Q: What surface of the target does the binder cover?

A: It covers a patch made mostly of loops, with a short helical stretch, on a bacterial isoquinoline 1-oxidoreductase subunit. All structures and effects on binding here are a model's predictions, not measurements.

Q: The target sequence is: MRTKTFFAFFALLFASSYVIADGRSEGRDDPKRSAELFLETAKVYRHPRCINCHPAGSKPTQGMDMHPHVMNVVRGPKDHGAVAMQCTACHGVKNNEASGVPGAPKWAVAPLSMGWQGLNDRELCEAIKDKKKNHGMSLEQLVEHNAKDELVGWAWKPGAGREPAPGTQESFGKLVAEWVATGAHCPN

The 64-residue minibinder starts as: QLSEEEQQNIREKIAFQIFLMMPLEELEKLLKEFRKAKINTPLAEVLAESVVKKQLQEEAEKNQ

Folding the sequences together gives this model.
Amino acid sequence: MRTKTFFAFFALLFASSYVIADGRSEGRDDPKRSAELFLETAKVYRHPRCINCHPAGSKPTQGMDMHPHVMNVVRGPKDHGAVAMQCTACHGVKNNEASGVPGAPKWAVAPLSMGWQGLNDRELCEAIKDKKKNHGMSLEQLVEHNAKDELVGWAWKPGAGREPAPGTQESFGKLVAEWVATGAHCPN
Amino acid sequence: QLSEEEQQNIREKIAFQIFLMMPLEELEKLLKEFRKAKINTPLAEVLAESVVKKQLQEEAEKNQ
Repeated sequence: MRTKTFFAFFALLFASSYVIADGRSEGRDDPKRSAELFLETAKVYRHPRCINCHPAGSKPTQGMDMHPHVMNVVRGPKDHGAVAMQCTACHGVKNNEASGVPGAPKWAVAPLSMGWQGLNDRELCEAIKDKKKNHGMSLEQLVEHNAKDELVGWAWKPGAGREPAPGTQESFGKLVAEWVATGAHCPN
Repeated sequence: QLSEEEQQNIREKIAFQIFLMMPLEELEKLLKEFRKAKINTPLAEVLAESVVKKQLQEEAEKNQ
């Protein structure tokens, strides 16, 4: 009985080593694959459903042609519009089907540090992973945010006959998770 | 002198104020006509925003 218990303890230690080694292959660093995965996620990030709220300057855009938002709407000091014209004056928590005006929870313009418009692939990738430019999110929080956030999810249910972002929010979330799992590498 | 963009923004703000003076039912009818005619201009976008703002104002007044 003592001898069998001793062997079981040693076997557990060796089994843990083998399990750990095998488990590492699923999250292995792969810079080339990771950069390719980012380029797939960028098809979503650069889509007008996303870019319209991620302007380089103070003015959100609208439509597939990304024209300036009507009535000179601006980001404002807290990203919710000018004091005299808040985004929620016209945008509710869901799409308005009668008017076609879009809506989702927390409707706002992204912070200025999250201005993706005009960035090349490497700049966009670096901005998305930089905590100073992504609202302080870790990579794991970024995966969760992109996969499940309702405002992000609006891009696939924009209403009013609008072209949705590519794929689904689920498929996008998987791509972001795979990008992170391969080391979150940026393209050249 | 004002740029073309600045002039257009002023026209849009004026249109917004004029629309907000109209009854909601008339705005909704006008928007339906724009949609039926497939009018997708900036004026149509301002009209749609005016409808929603008016709806939200009337909801707030009813809940007082």

Each variant is compared with its parent, the best design so far. What does Glu12Met, in the binder's first helix, do?

A: It is predicted to be harmful. Glu12 rests against target Val70 and Met71 and hydrogen-bonds to the Met71 backbone. Methionine leaves no reliable pose, perhaps because it cannot keep that bond.

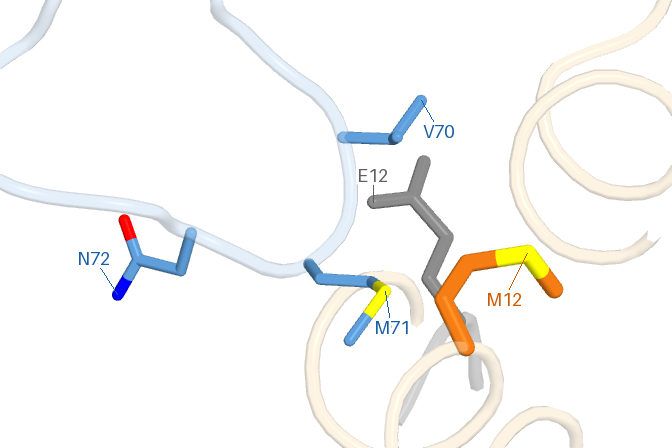
Glu12Met, with the old side chain gray, the new one orange, and target Val70, Met71 and Asn72 blue. Dashes in these pictures mark polar contacts in a single prediction; the description keeps to bonds found in a majority of the models.

Q: And Lys53Leu, in the third helix?

A: It is predicted to be harmless, but brings no gain and is not kept. Leucine retains lysine's contact with target Cys90 and adds Ala89, while the first helix loses contacts with target Met71 and Met85.

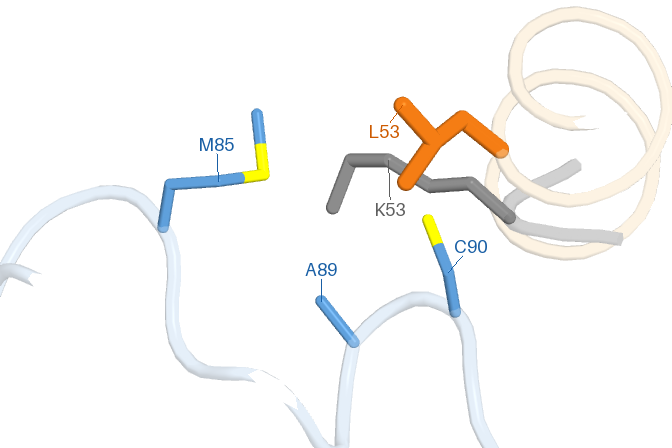
Lys53Leu with target Met85, Ala89 and Cys90.

Q: What about Ala48Ile, in the same helix?

A: That variant is a poorer predicted binder. Alanine only grazes target Ser99 and Val101, and with isoleucine the binder's placement becomes uncertain. There may be too little room for a branched side chain.

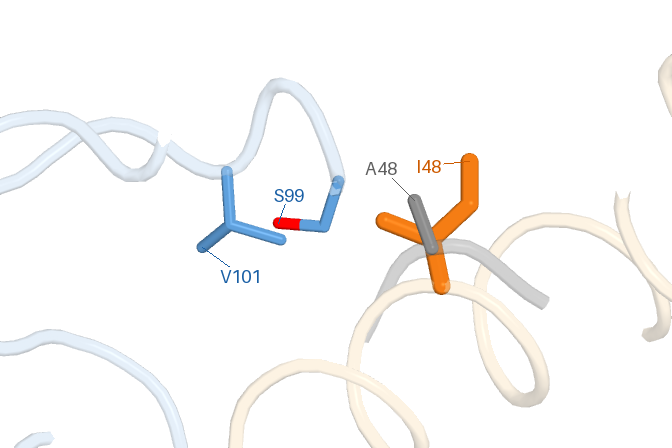
Ala48Ile with target Ser99 and Val101.

Q: How does Val51Asn fare, one turn along?

A: It is predicted to be harmful. Valine lies against target Ser99, whereas asparagine gives no dependable pose, suggesting that nonpolar packing suits this spot.

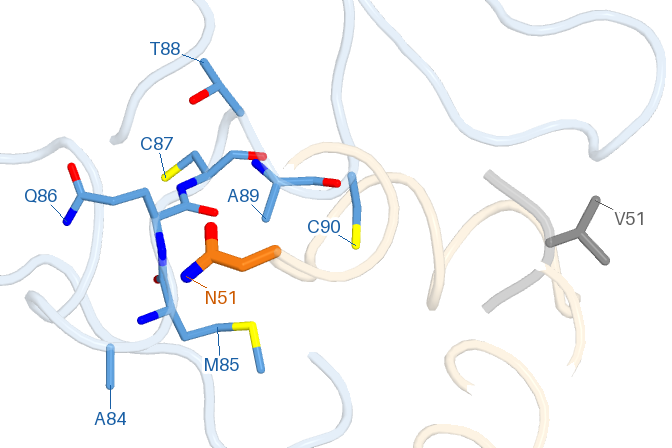
Val51Asn laid onto the parent's pose, with target residues Ala84 through Cys90.

Q: What happens with Glu45Ile, earlier in that helix?

A: It makes a poorer predicted binder. Glu45 hydrogen-bonds to target Gln62 and His67 and touches Val70. Isoleucine's side chain cannot form those bonds, which may be why the binder no longer docks convincingly.

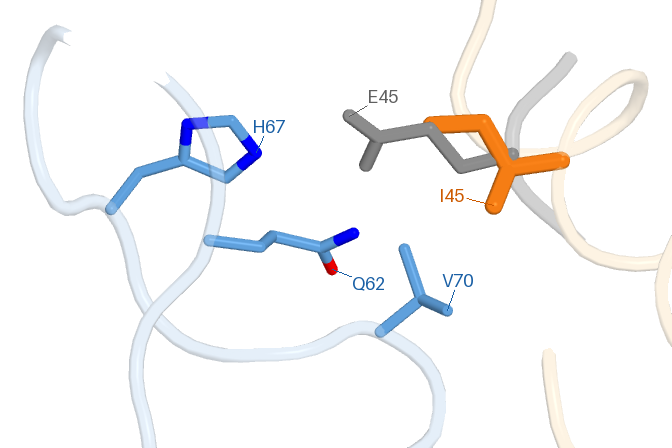
Glu45Ile with target Gln62, His67 and Val70.

Q: And Pro42Val, near the start of the third helix?

A: This is also predicted to be harmful. Proline merely brushes target Val70, yet valine leaves the pose in doubt. So faint a contact does not explain the result.

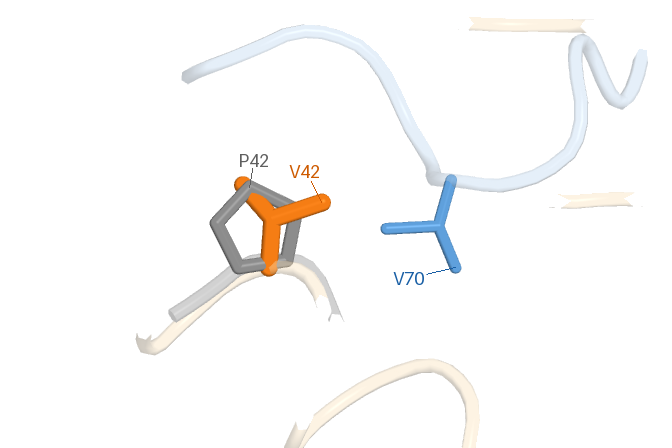
Pro42Val with target Val70.

Q: What does Leu56Ile do, toward the other end?

A: It is predicted to be harmless, and the parent stays. Either isomer sits against target Cys90. Binder Asn9 gains a hydrogen bond to target Asn72, without evident benefit.

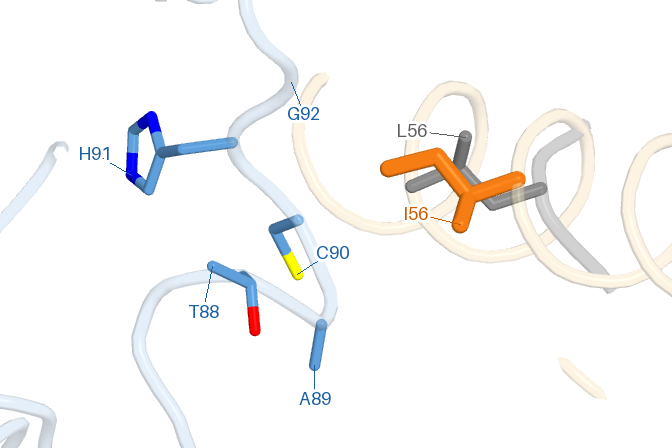
Leu56Ile with target residues Thr88 through Gly92.

Q: How about Val52Leu, in the middle of that helix?

A: The result is a poorer predicted binder. Valine nestles among target Cys90, Asn96 and Val101. Leucine yields no trustworthy pose, possibly because its extra carbon crowds the site.

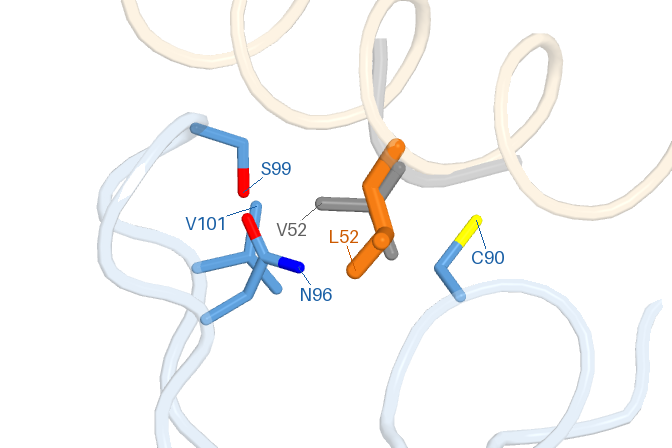
Val52Leu with target Cys90, Asn96, Ser99 and Val101.

Q: Back at position 42, what about Pro42Asn?

A: It is predicted to be neutral and is not carried forward. Asparagine meets target Val70 more fully than proline does. Asparagine and proline both suit helix starts better than valine, which might account for the pattern here.

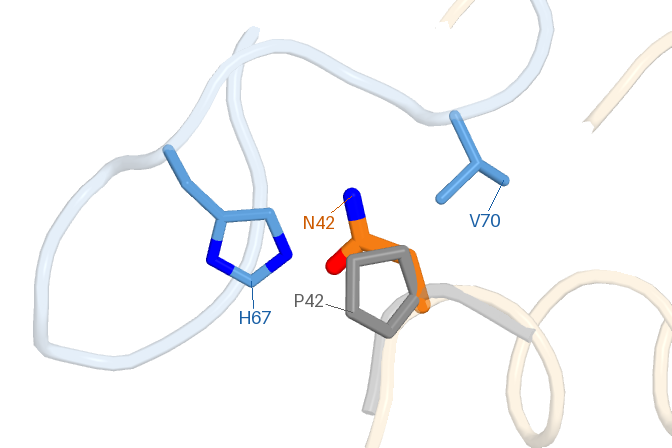
Pro42Asn with target His67 and Val70.

Q: What comes of Glu49Tyr, also in the third helix?

A: It gives a far better predicted binder, which becomes the parent. Glutamate touches target Met71, Cys90 and Val101. Tyrosine keeps these, adds His69, Val70 and His91, and hydrogen-bonds to Gln62 and His69. Its ring probably fills a partly nonpolar hollow ill suited to a charge, while its hydroxyl reaches polar partners.

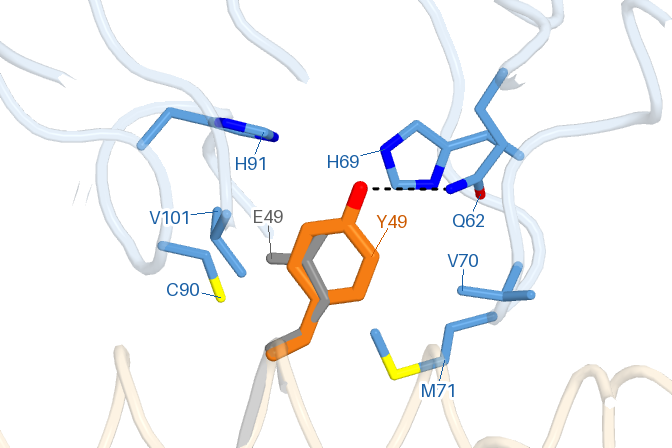
Glu49Tyr with target Gln62, His69, Val70, Met71, Cys90, His91 and Val101.

Q: On that parent, what does Gln55Thr do?

A: It is predicted to be helpful and is kept. Glutamine, late in the third helix, hydrogen-bonds to target Asn96, which threonine scarcely reaches in this variant. The contacts do not account for the gain.

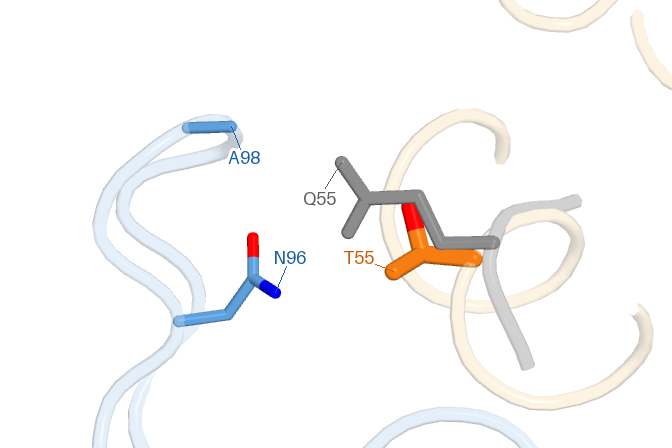
Gln55Thr with target Asn96 and Ala98.

Q: And Val52Trp?

A: It is predicted to be very harmful. Valine's fit against target Cys90, Asn96 and Val101 gives way to an uncertain pose. As with leucine, crowding is the likely cause, and tryptophan is much bulkier.

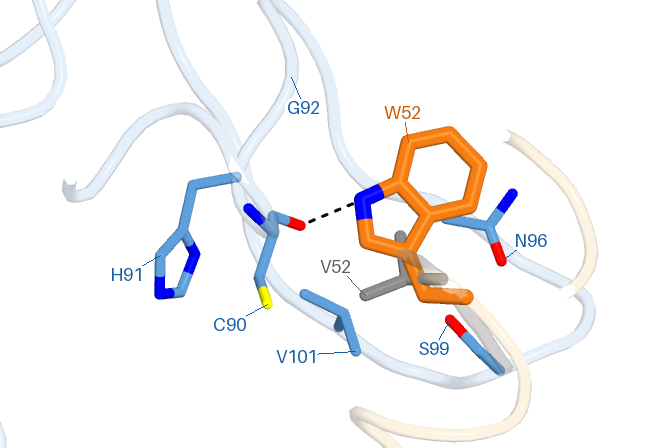
Val52Trp with target Cys90, His91, Gly92, Asn96, Ser99 and Val101.

Q: How does Leu56Val compare with the parent?

A: It is a far poorer predicted binder. Leucine now touches target Cys90 and Gly92, but valine holds no consistent contact, and binder Lys53 also loses Cys90. Since isoleucine is tolerated in the starting design, valine may simply be too short.

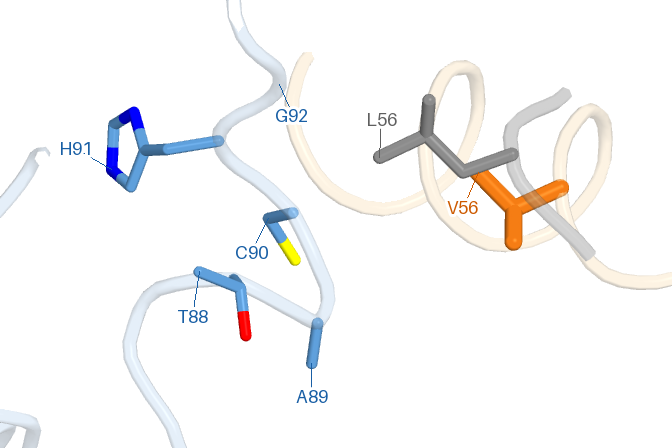
Leu56Val with target residues Thr88 through Gly92.

Q: What does Lys53Leu do on the current parent?

A: Here it is predicted to be harmful. Leucine again adds target Ala89 to Cys90, and binder Glu45 gains packing against target Gln62. However, binder Glu12 and Lys13 lose their packing against target Met71, and binder Phe16 loses target Met85. Those losses occur in both backgrounds, so they leave the differing outcomes unexplained.

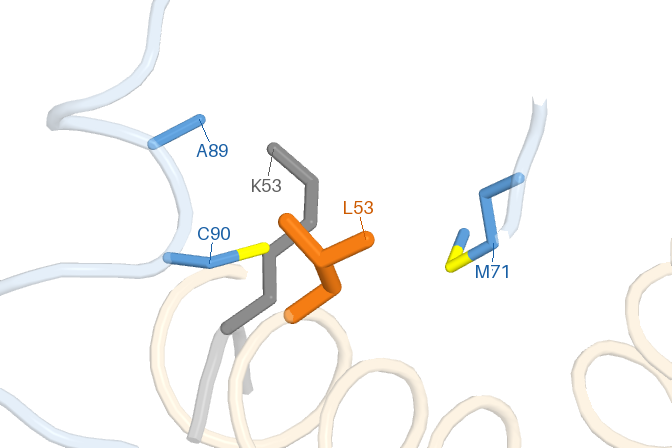
Lys53Leu with target Met71, Ala89 and Cys90.

Q: What about Tyr49Thr?

A: That variant is a far poorer predicted binder. Of tyrosine's broad contacts only target Cys90 remains, and the hydrogen bond to His69 disappears. The first helix also loses packing against target Val70 and Met71. New contacts from binder Glu45 to target Gln62 and binder Val51 to target Ala98 do not compensate. Threonine seems too small to fill the hollow.

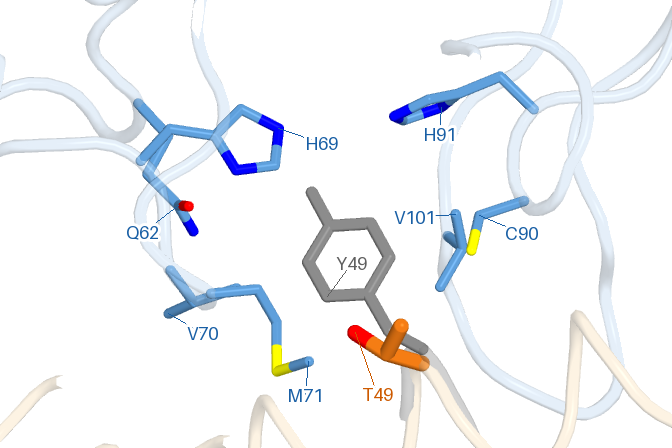
Tyr49Thr with target Gln62, His69, Val70, Met71, Cys90, His91 and Val101.

Q: And Val52Ser?

A: It is predicted to be very helpful and is kept. Serine gives up valine's packing against target Cys90 and Asn96, retains Val101, and hydrogen-bonds to the Cys90 backbone. A small polar side chain apparently suits a tight site lined by backbone.

Elsewhere, binder Tyr49 regains a hydrogen bond to target Gln62, and binder Glu45 and Val51 settle against target His67 and Ala98, respectively. Binder Arg35 loses a bond to the target's Ala98 backbone, and binder Lys53 leaves target Cys90.

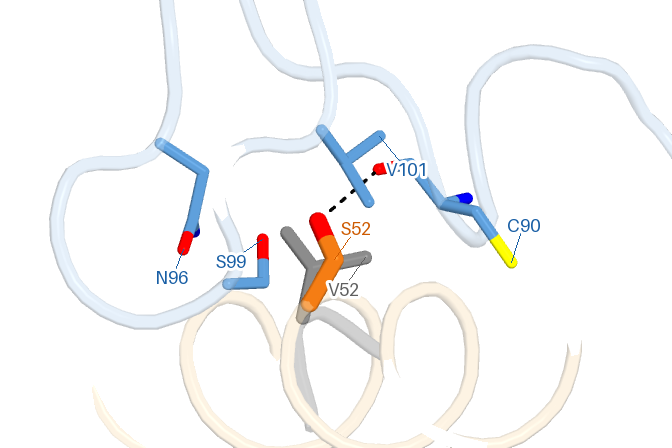
Val52Ser with target Cys90, Asn96, Ser99 and Val101.

Q: Which design is best overall?

A: Glu49Tyr/Val52Ser/Gln55Thr is a far better predicted binder than the start, with a confidently modelled interface. Its sequence is: QLSEEEQQNIREKIAFQIFLMMPLEELEKLLKEFRKAKINTPLAEVLAYSVSKKTLQEEAEKNQ

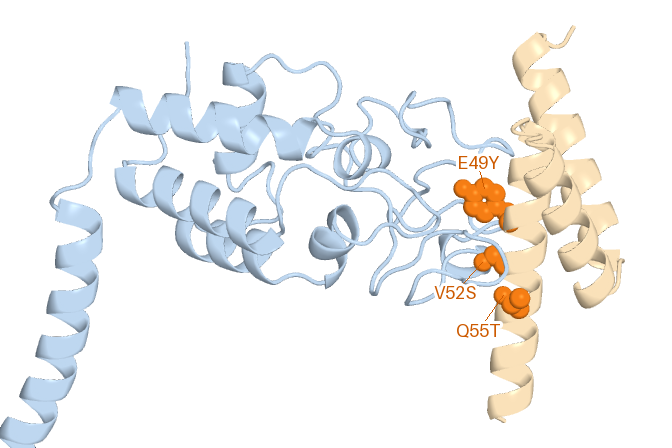
The final complex, with the target pale blue, the binder pale orange, and the Glu49Tyr/Val52Ser/Gln55Thr side chains as orange spheres.

Q: What does this target want from a binder?

A: The predictions favor a third helix with tyrosine at 49, bridging the target segments around His69 and Cys90, and a small hydrogen-bonding serine at 52. They favor glutamate at 45 for target Gln62 and His67, and a leucine-sized side chain at 56 for target Cys90. Threonine is preferred at 55 and hydrogen-bonds to target Asn96 in the final design. From the first helix, Glu12, Lys13 and Phe16 gather around target Met71.

The predictions argue against added bulk at 48 or 52, short side chains at 49 or 56, and nonpolar replacements for the glutamates at 12 and 45. They also disfavor valine at 42 and asparagine at 51, while leucine at 53 is neutral at best.